A surface crowded with carboxylates is awkward to bind, because covering a charged group strips away its water, and the binder must repay that cost with hydrogen bonds, countercharges or nonpolar contact. The site considered here, on a prophage regulatory protein from Alphaproteobacteria, posed this problem. It consisted of an acidic helical stretch, interspersed with a few hydrophobic side chains, and a neighboring loop. The binder was a nanobody.

Target sequence: MSSYLAFPDLKAKGIPFTRQHLHRLIRKGRFPPPLKLGEGTNRWIEDEIDQWLAERAMERSSRAPWGG

Starting nanobody: QVQLVESGGGLVQAGGSLRLSCAASGSISNVFAKGWYRQAPGKERELVAAIGFLGNIKYADSVKGRFTISRDNAKNTVYLQMNSLKPEDTAVYYCNFGTVTKIGGVLVPYDYWGKGTPVTVSS

This is the structural model for those sequences.
């Protein structure tokens, strides 16, 4: 079951981007887009944020980033 | 348990082409990246190409412009098109699906690996 995150929750997960930077990354396809719930309410699927974080960790390594 | 099965390796002359395929035997959740790694005798396994779940692609410098990674999510499959092959591309090629799950609030990674498909490029 996926949790939904608000913008402040991204900071709690170690993602310190401003809204402007986040919107730029989303436009470029470099960050998971939010679910837009209307009335300016954005939510992110936590599993997608976790996948994004794991991919960033892999990019720092030339080998498989995680053991199996 | 889900298995990754590679195909398409073999012997080819320098300048030739091969297309590797890798299919998952079942459904795998929370895949953040799929990729190809290779290992030549006496060397460490190295990344060849990877594609992230948002579609961003990374190649090793040694293969840029010659190799193309692609995927078919409906078939749980990742491909590697290898063109302009050189003898230094000789290696066993391994498919990888990188996954992440959450256990007790902690991100726990797990890699699925294929058994490998050998590629030999003769001069």
């Amino acid at each position: 079951m996926s949790s939904y995150l608000a913008f402040p929750d991204l900071k709690a997960k170690g993602i310190p981007f401003t809204r402007q930077h986040l919107h730029r990354l989303i436009r470029k396809g470099r960050f998971p887009p939010p679910l837009k719930l209307g009335e300016g309410t954005n939510r992110w699927i936590e599993d997608e944020i976790d996948q994004w974080l794991a991919e960033r960790a892999m990019e720092r390594s030339s080998r498989a980033p995680w053991g199996g | 348990q889900v298995q990754l099965v590679e195909s398409g390796g073999g012997l080819v002359q320098a300048g030739g082409s091969l297309r590797l395929s890798c299919a998952a035997s079942g459904s795998i959740s929370n895949v953040f990246a799929k990729g190809w790694y290779r290992q030549a005798p006496g060397k460490e396994r190295e990344l060849v190409a990877a594609i992230g779940f948002l579609g961003n692609i990374k190649y090793a410098d040694s293969v840029k412009g010659r190799f193309t990674i692609s995927r078919d999510n409906a078939k749980n499959t990742v491909y590697l098109q290898m063109n302009s092959l050189k003898p230094e591309d000789t290696a066993v090629y391994y498919c990888n699906f990188g996954t992440v799950t959450k256990i007790g609030g902690v991100l726990v990674p797990y890699d699925y690996w294929g058994k490998g498909t050998p590629v030999t490029v003769s001069s």

Residues are numbered sequentially along each chain, without antibody conventions, and all mutations were in the nanobody. Every structure and every effect on binding was computed, and none was measured.

At the start, the nanobody's CDR1 lay against the target helix around Q51 and M58, CDR2 reached the target loop at R30, F31 and P32, and K102 of CDR3 formed salt bridges with target E46 and D50. Each design was built on the best design so far and compared with it.

The first design carried V100W in CDR3, where the valine rested against target Q51 and A54. Predicted binding went down. The model could not place the mutant reliably, so the reason was uncertain, but an indole may have been too large to lie against this part of the helix.

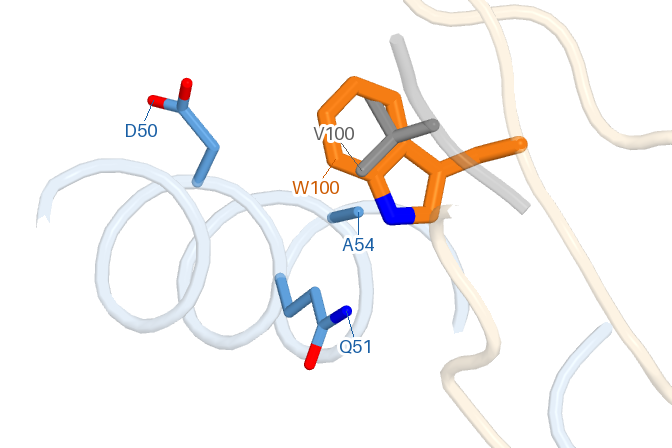
V100W beside target D50, Q51 and A54, with the old side chain gray, the new one orange and target residues blue. Each close-up shows one of several predicted models, with close polar atoms joined by dashes; a bond that most other predictions lack is treated as absent in the text.

F32Q replaced a CDR1 phenylalanine that spread across target Q51, A54, E55, M58 and W66. It produced much weaker predicted binding, with no dependable binding geometry. A flexible amide was probably a poor substitute for a ring that covered so much nonpolar surface.

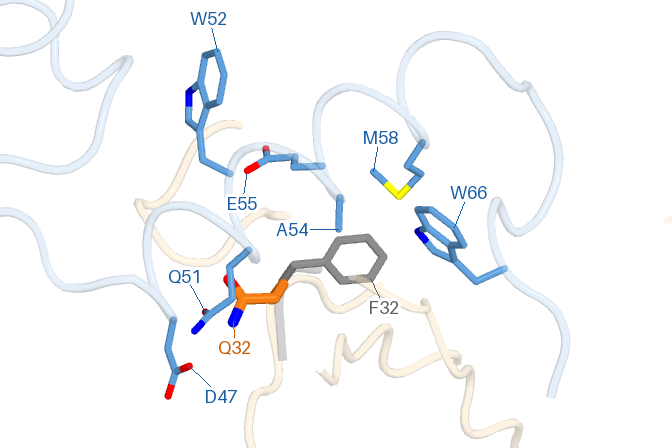
F32Q, laid onto the earlier pose, with target Q51, A54, E55, M58 and W66.

The next design combined F53N/L54Y/V100F/V106L. In CDR2, F53 had contacted target P32, E48, Q51 and W52, and L54 had contacted target R30, F31 and P32. In CDR3, V100 lay on target Q51 and A54, while V106 had no consistent partner. Together the mutations helped predicted binding, and this became the best design so far.

The new Y54 kept the loop contacts and added target W52, and F100 extended to target D50, whereas L106 remained uninvolved. Nanobody N53 and Y54 both made backbone hydrogen bonds with target E55. Their neighbors joined in, N56 bonding to the same glutamate and G55 to target R30. CDR2 appeared to have gained a polar anchor, although this comparison could not divide the credit among the mutations.

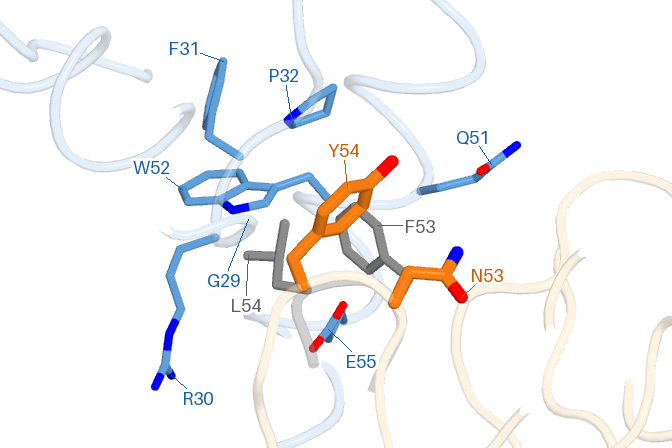
L54Y and F53N, with the old binder laid onto the new pose, near target R30, F31, P32, W52 and E55.

K34R/G52D/I57F/F100I followed. K34 had only grazed target P65, as G52 had target E55 and W66; I57 made no lasting contact, and F100 covered target D50, Q51 and A54. The set rendered the nanobody a far poorer predicted binder, without a trustworthy pose. An aspartate near target E55 or the loss of the ring at position 100 could have contributed, but neither was tested alone.

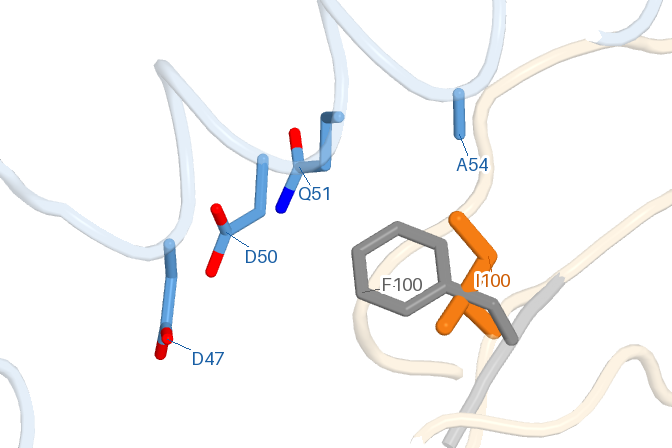
F100I, laid onto the earlier pose, with target D47, D50, Q51 and A54.

In K34L/G35F/G52N/N56K, the first three positions had been at the fringe of the interface, K34 and G35 near target P65 and G52 near target E55 and W66. N56 had hydrogen-bonded to target E55 and E59 and leaned on W66. Binding was predicted to fall, and the complex was poorly defined. Lysine might seem a natural partner for glutamates, but any benefit could have been masked by replacing two glycines with bulkier residues.

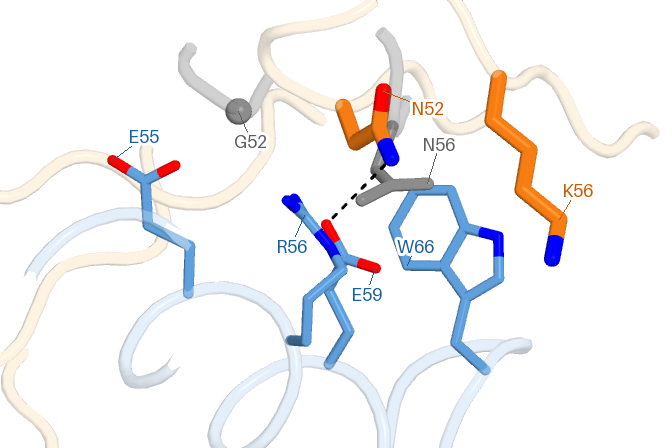
N56K and G52N with target E55, R56, E59 and W66.

Y54L alone restored the original leucine, removing the ring that met target R30, F31, P32 and W52. The result was far weaker computed binding and no reliable placement. The tyrosine therefore mattered in this background, perhaps because its broad face spanned the target's loop and tryptophan better than leucine could.

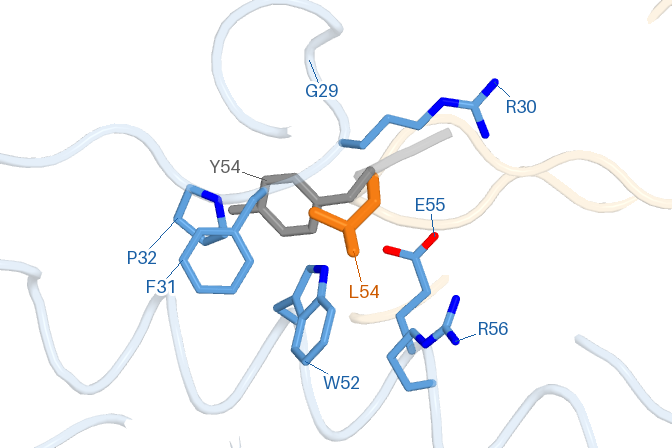
Y54L, laid onto the earlier pose, with target R30, F31, P32, W52 and E55.

V31Y enlarged a CDR1 residue that brushed target Q51. This hindered binding in the prediction. The tyrosine found no steady partner, and the hydrogen bond from nanobody G55 to target R30 disappeared, as did the contact of nanobody W113 with target A64. The ring seemed to disturb the fit indirectly while adding nothing.

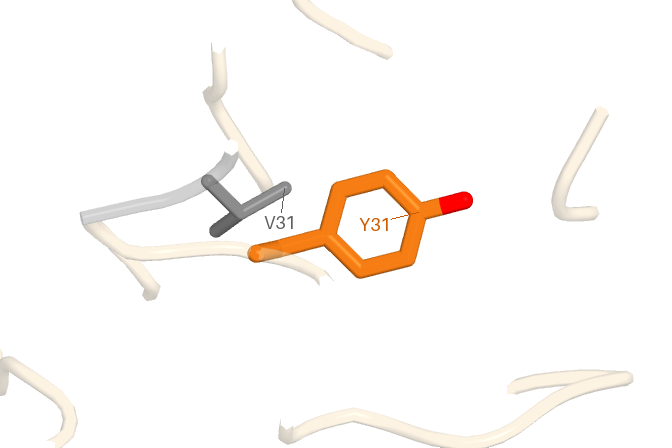
V31Y, with no target residue close enough to be drawn.

Next door, N30Y replaced an asparagine in slight contact with target D47 and Q51. It left the nanobody much less able to bind in the model, which settled on no clear pose. So light a contact did not explain so large a loss, though the asparagine may have supported the shape of CDR1.

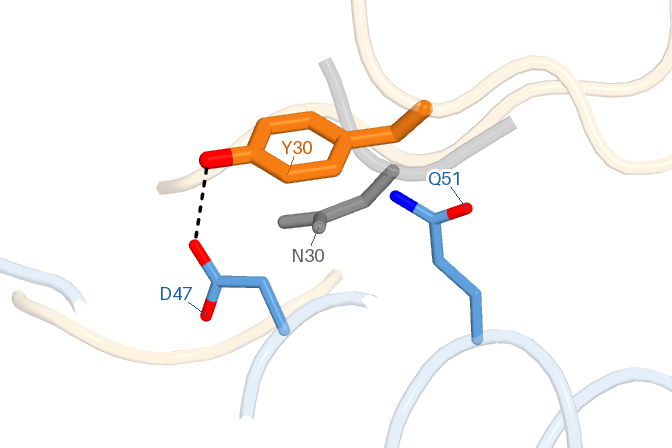
N30Y with target D47 and Q51.

D111V removed a CDR3 charge lying marginally against target A64. Predicted binding stayed about where it was. The pose shifted, bringing the valine onto target W66 and letting nanobody N30 bond to target Q51, but nanobody F32 lost target M58 and W113 lost target A64. Gains and losses apparently canceled, and the mutation was not kept.

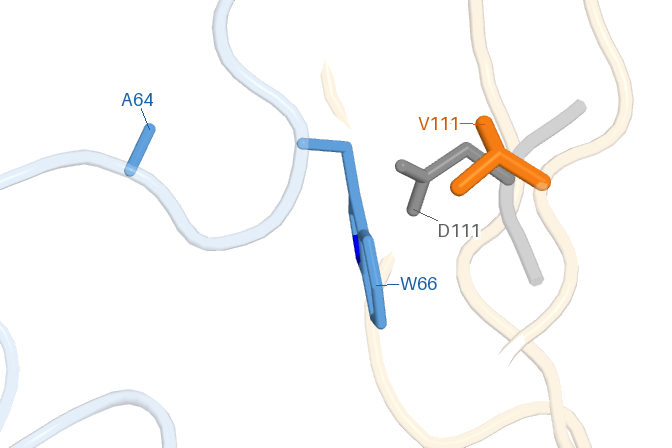
D111V with target A64 and W66.

N30Q/A50S/N56I/L107D touched all three CDRs. N30 had skimmed target D47 and Q51, A50 had rested on target P65 and W66, N56 had bonded to target E55 and E59, and L107 had covered target D50 and A54. The combination gave much weaker predicted binding and no credible geometry. Placing an aspartate beside target D50 and removing the asparagine's hydrogen bonds were both plausible causes, which this design could not separate.

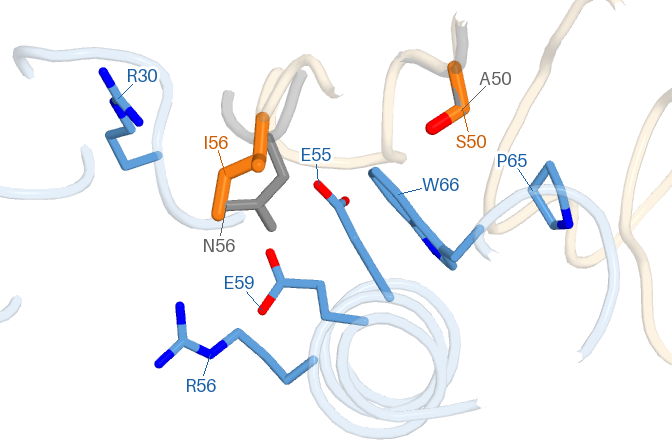
N56I and A50S, laid onto the earlier pose, with target E55, E59, P65 and W66.

G98K put a long side chain on a CDR3 glycine that had scarcely reached target P65. The mutation aided predicted binding and was carried forward. The lysine lay against target M58, apparently using its methylene groups, and formed no salt bridge of its own. Elsewhere, nanobody N30 gained a hydrogen bond to target Q51, while nanobody K102 switched from target E46 to D47 and moved away from the like charge of target K13. These adjustments, and the added positive charge near an acidic surface, may also have helped.

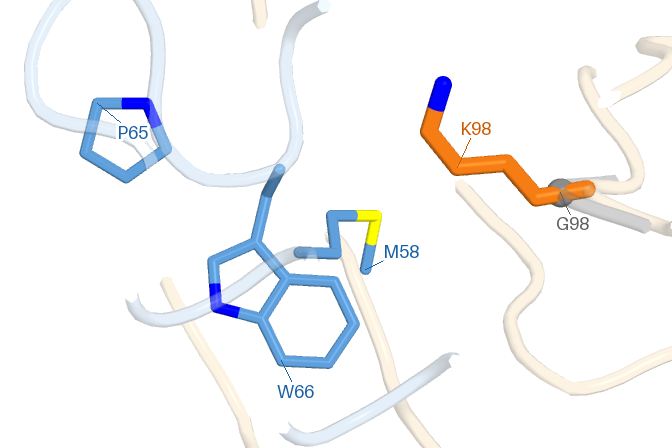
G98K with target M58, P65 and W66.

N56F exchanged the asparagine, still bonded to target E55 and E59 and touching W66, for a nonpolar ring. It made the nanobody a far stronger predicted binder and gave a new best design so far. The phenylalanine lay along target E55, M58, E59 and S62, with a backbone hydrogen bond to E55. Further hydrogen bonds involving backbone atoms linked nanobody Y54 to target R56, nanobody G55 to target E55, and nanobody K58 to target S62.

Glutamate has a hydrocarbon stem beneath its charge, and the ring probably used these stems and the methionine as a nonpolar platform. Lysine and isoleucine here had been tried only alongside other mutations, so whether a ring was essential remained open.

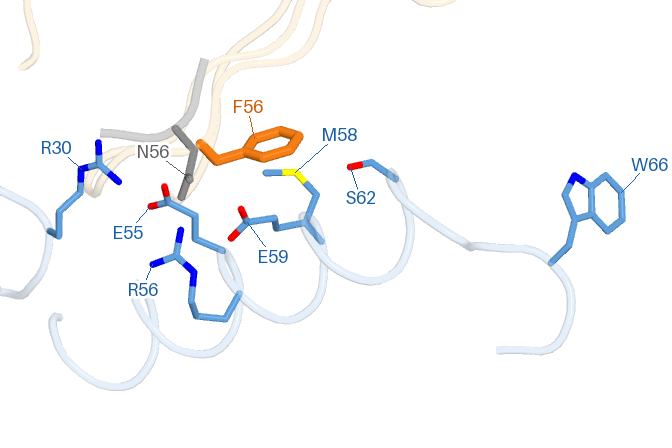
N56F with target E55, M58, E59 and S62.

G52A added a methyl group where the glycine had just reached target E55. Computed binding declined. The alanine pressed against that glutamate, but nanobody Y54 lost its bond to target R56 and nanobody F56 lost contact with target S62. Even a methyl seemed enough to nudge CDR2 out of position, consistent with the losses in both earlier designs that replaced this glycine.

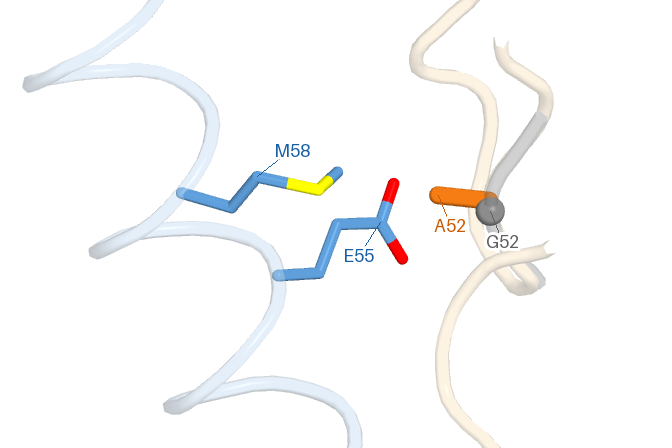
G52A with target E55 and M58.

N53F returned the starting phenylalanine to a position that made a backbone hydrogen bond with target E55. What followed was much weaker predicted binding. The bond survived, and target Q51 gained contact with the ring and hydrogen bonds to nanobody V31 and Y54. However, nanobody N30 no longer bonded to Q51, nor Y54 to target R56. The smaller asparagine probably let the loops seat better, and the new contacts did not make up for that.

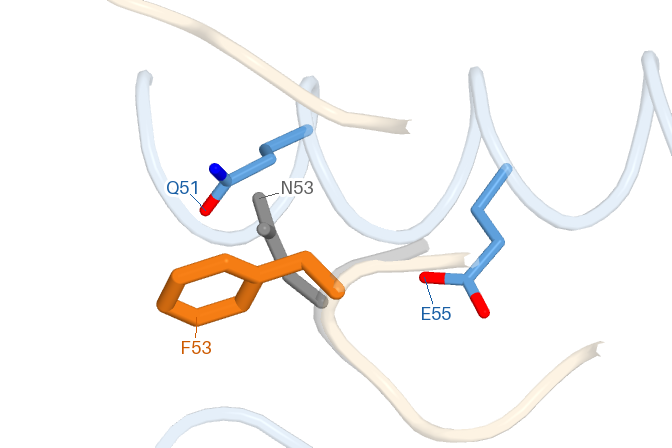
N53F with target Q51 and E55.

Y54L was then tried in the current background, where the tyrosine contacted target R30, F31, P32, W52 and E55 and made backbone hydrogen bonds with E55 and R56. It severely hindered predicted binding. The leucine retained the loop and W52 contacts and the bond to E55, but lost the close packing against E55 and the bond to R56. As before, it seemed too small to bridge loop and helix as well as tyrosine did.

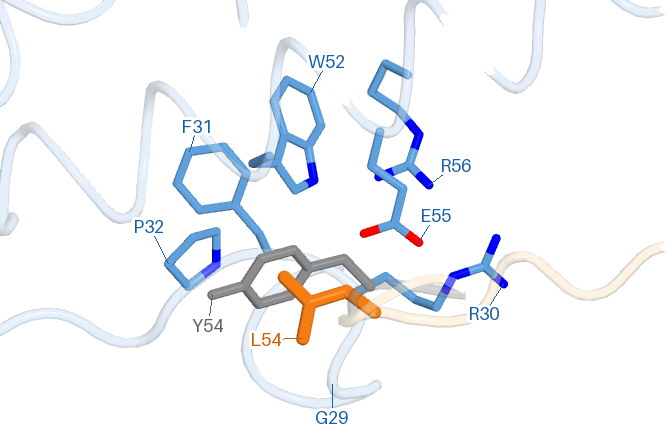
Y54L with target R30, F31, P32, W52, E55 and R56.

L107N placed an amide where the CDR3 leucine lay against target D50. The nanobody was predicted to bind about as well as before. The asparagine hydrogen-bonded to D50, while nanobody Y54 lost its bond to target R56. One kind of contact had apparently been traded for another of similar worth, and the leucine was retained.

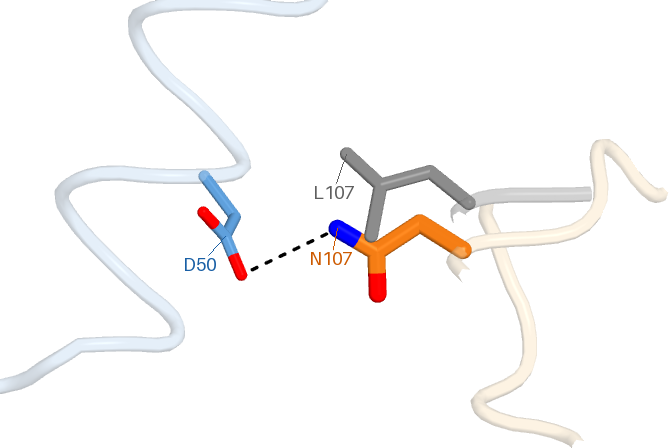
L107N with target D50.

The best design overall was the one obtained with N56F, which carried F53N/L54Y/N56F/G98K/V100F/V106L. It was predicted to bind far better than the starting nanobody, with a confidently modeled interface.

Final nanobody: QVQLVESGGGLVQAGGSLRLSCAASGSISNVFAKGWYRQAPGKERELVAAIGNYGFIKYADSVKGRFTISRDNAKNTVYLQMNSLKPEDTAVYYCNFKTFTKIGGLLVPYDYWGKGTPVTVSS

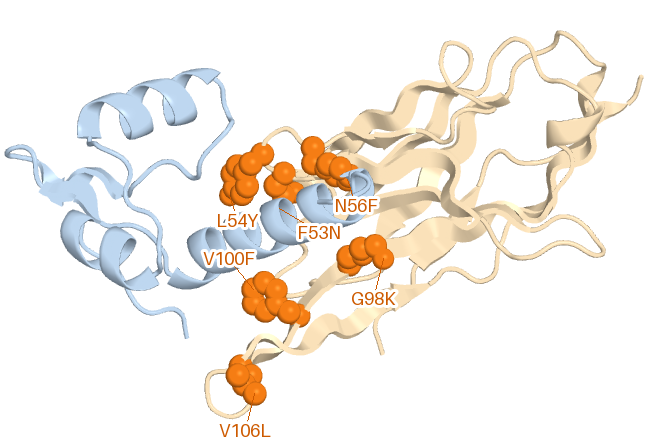
The final complex, with the target pale blue, the nanobody pale orange and side chains that differ from the start shown as orange spheres.

For this acidic target, the predictions favored nonpolar cover of the helix, secured by backbone hydrogen bonds around target E55. The clearest preferences were for aromatic rings in the nanobody: F32 over target Q51, A54 and M58, Y54 between the target loop and W52, and F56 along target E55 to S62. These worked best with glycine at 52, the compact asparagine at 53 and a lysine at 98 that reached target M58. Nanobody K102 supplied countercharge to target D47 and D50, and F100 covered the adjacent helix, although the contribution of neither was isolated. Position 107 accepted leucine or asparagine, and position 111 aspartate or valine.

The predictions argued against giving up the rings at 32 and 54, and against adding bulk at 30, 31, 52 or 53 or tryptophan at 100. New acidic residues appeared only in combinations that fared badly, a reason for caution short of proof. Added size was favored where a side chain could lie along the target without unseating CDR2.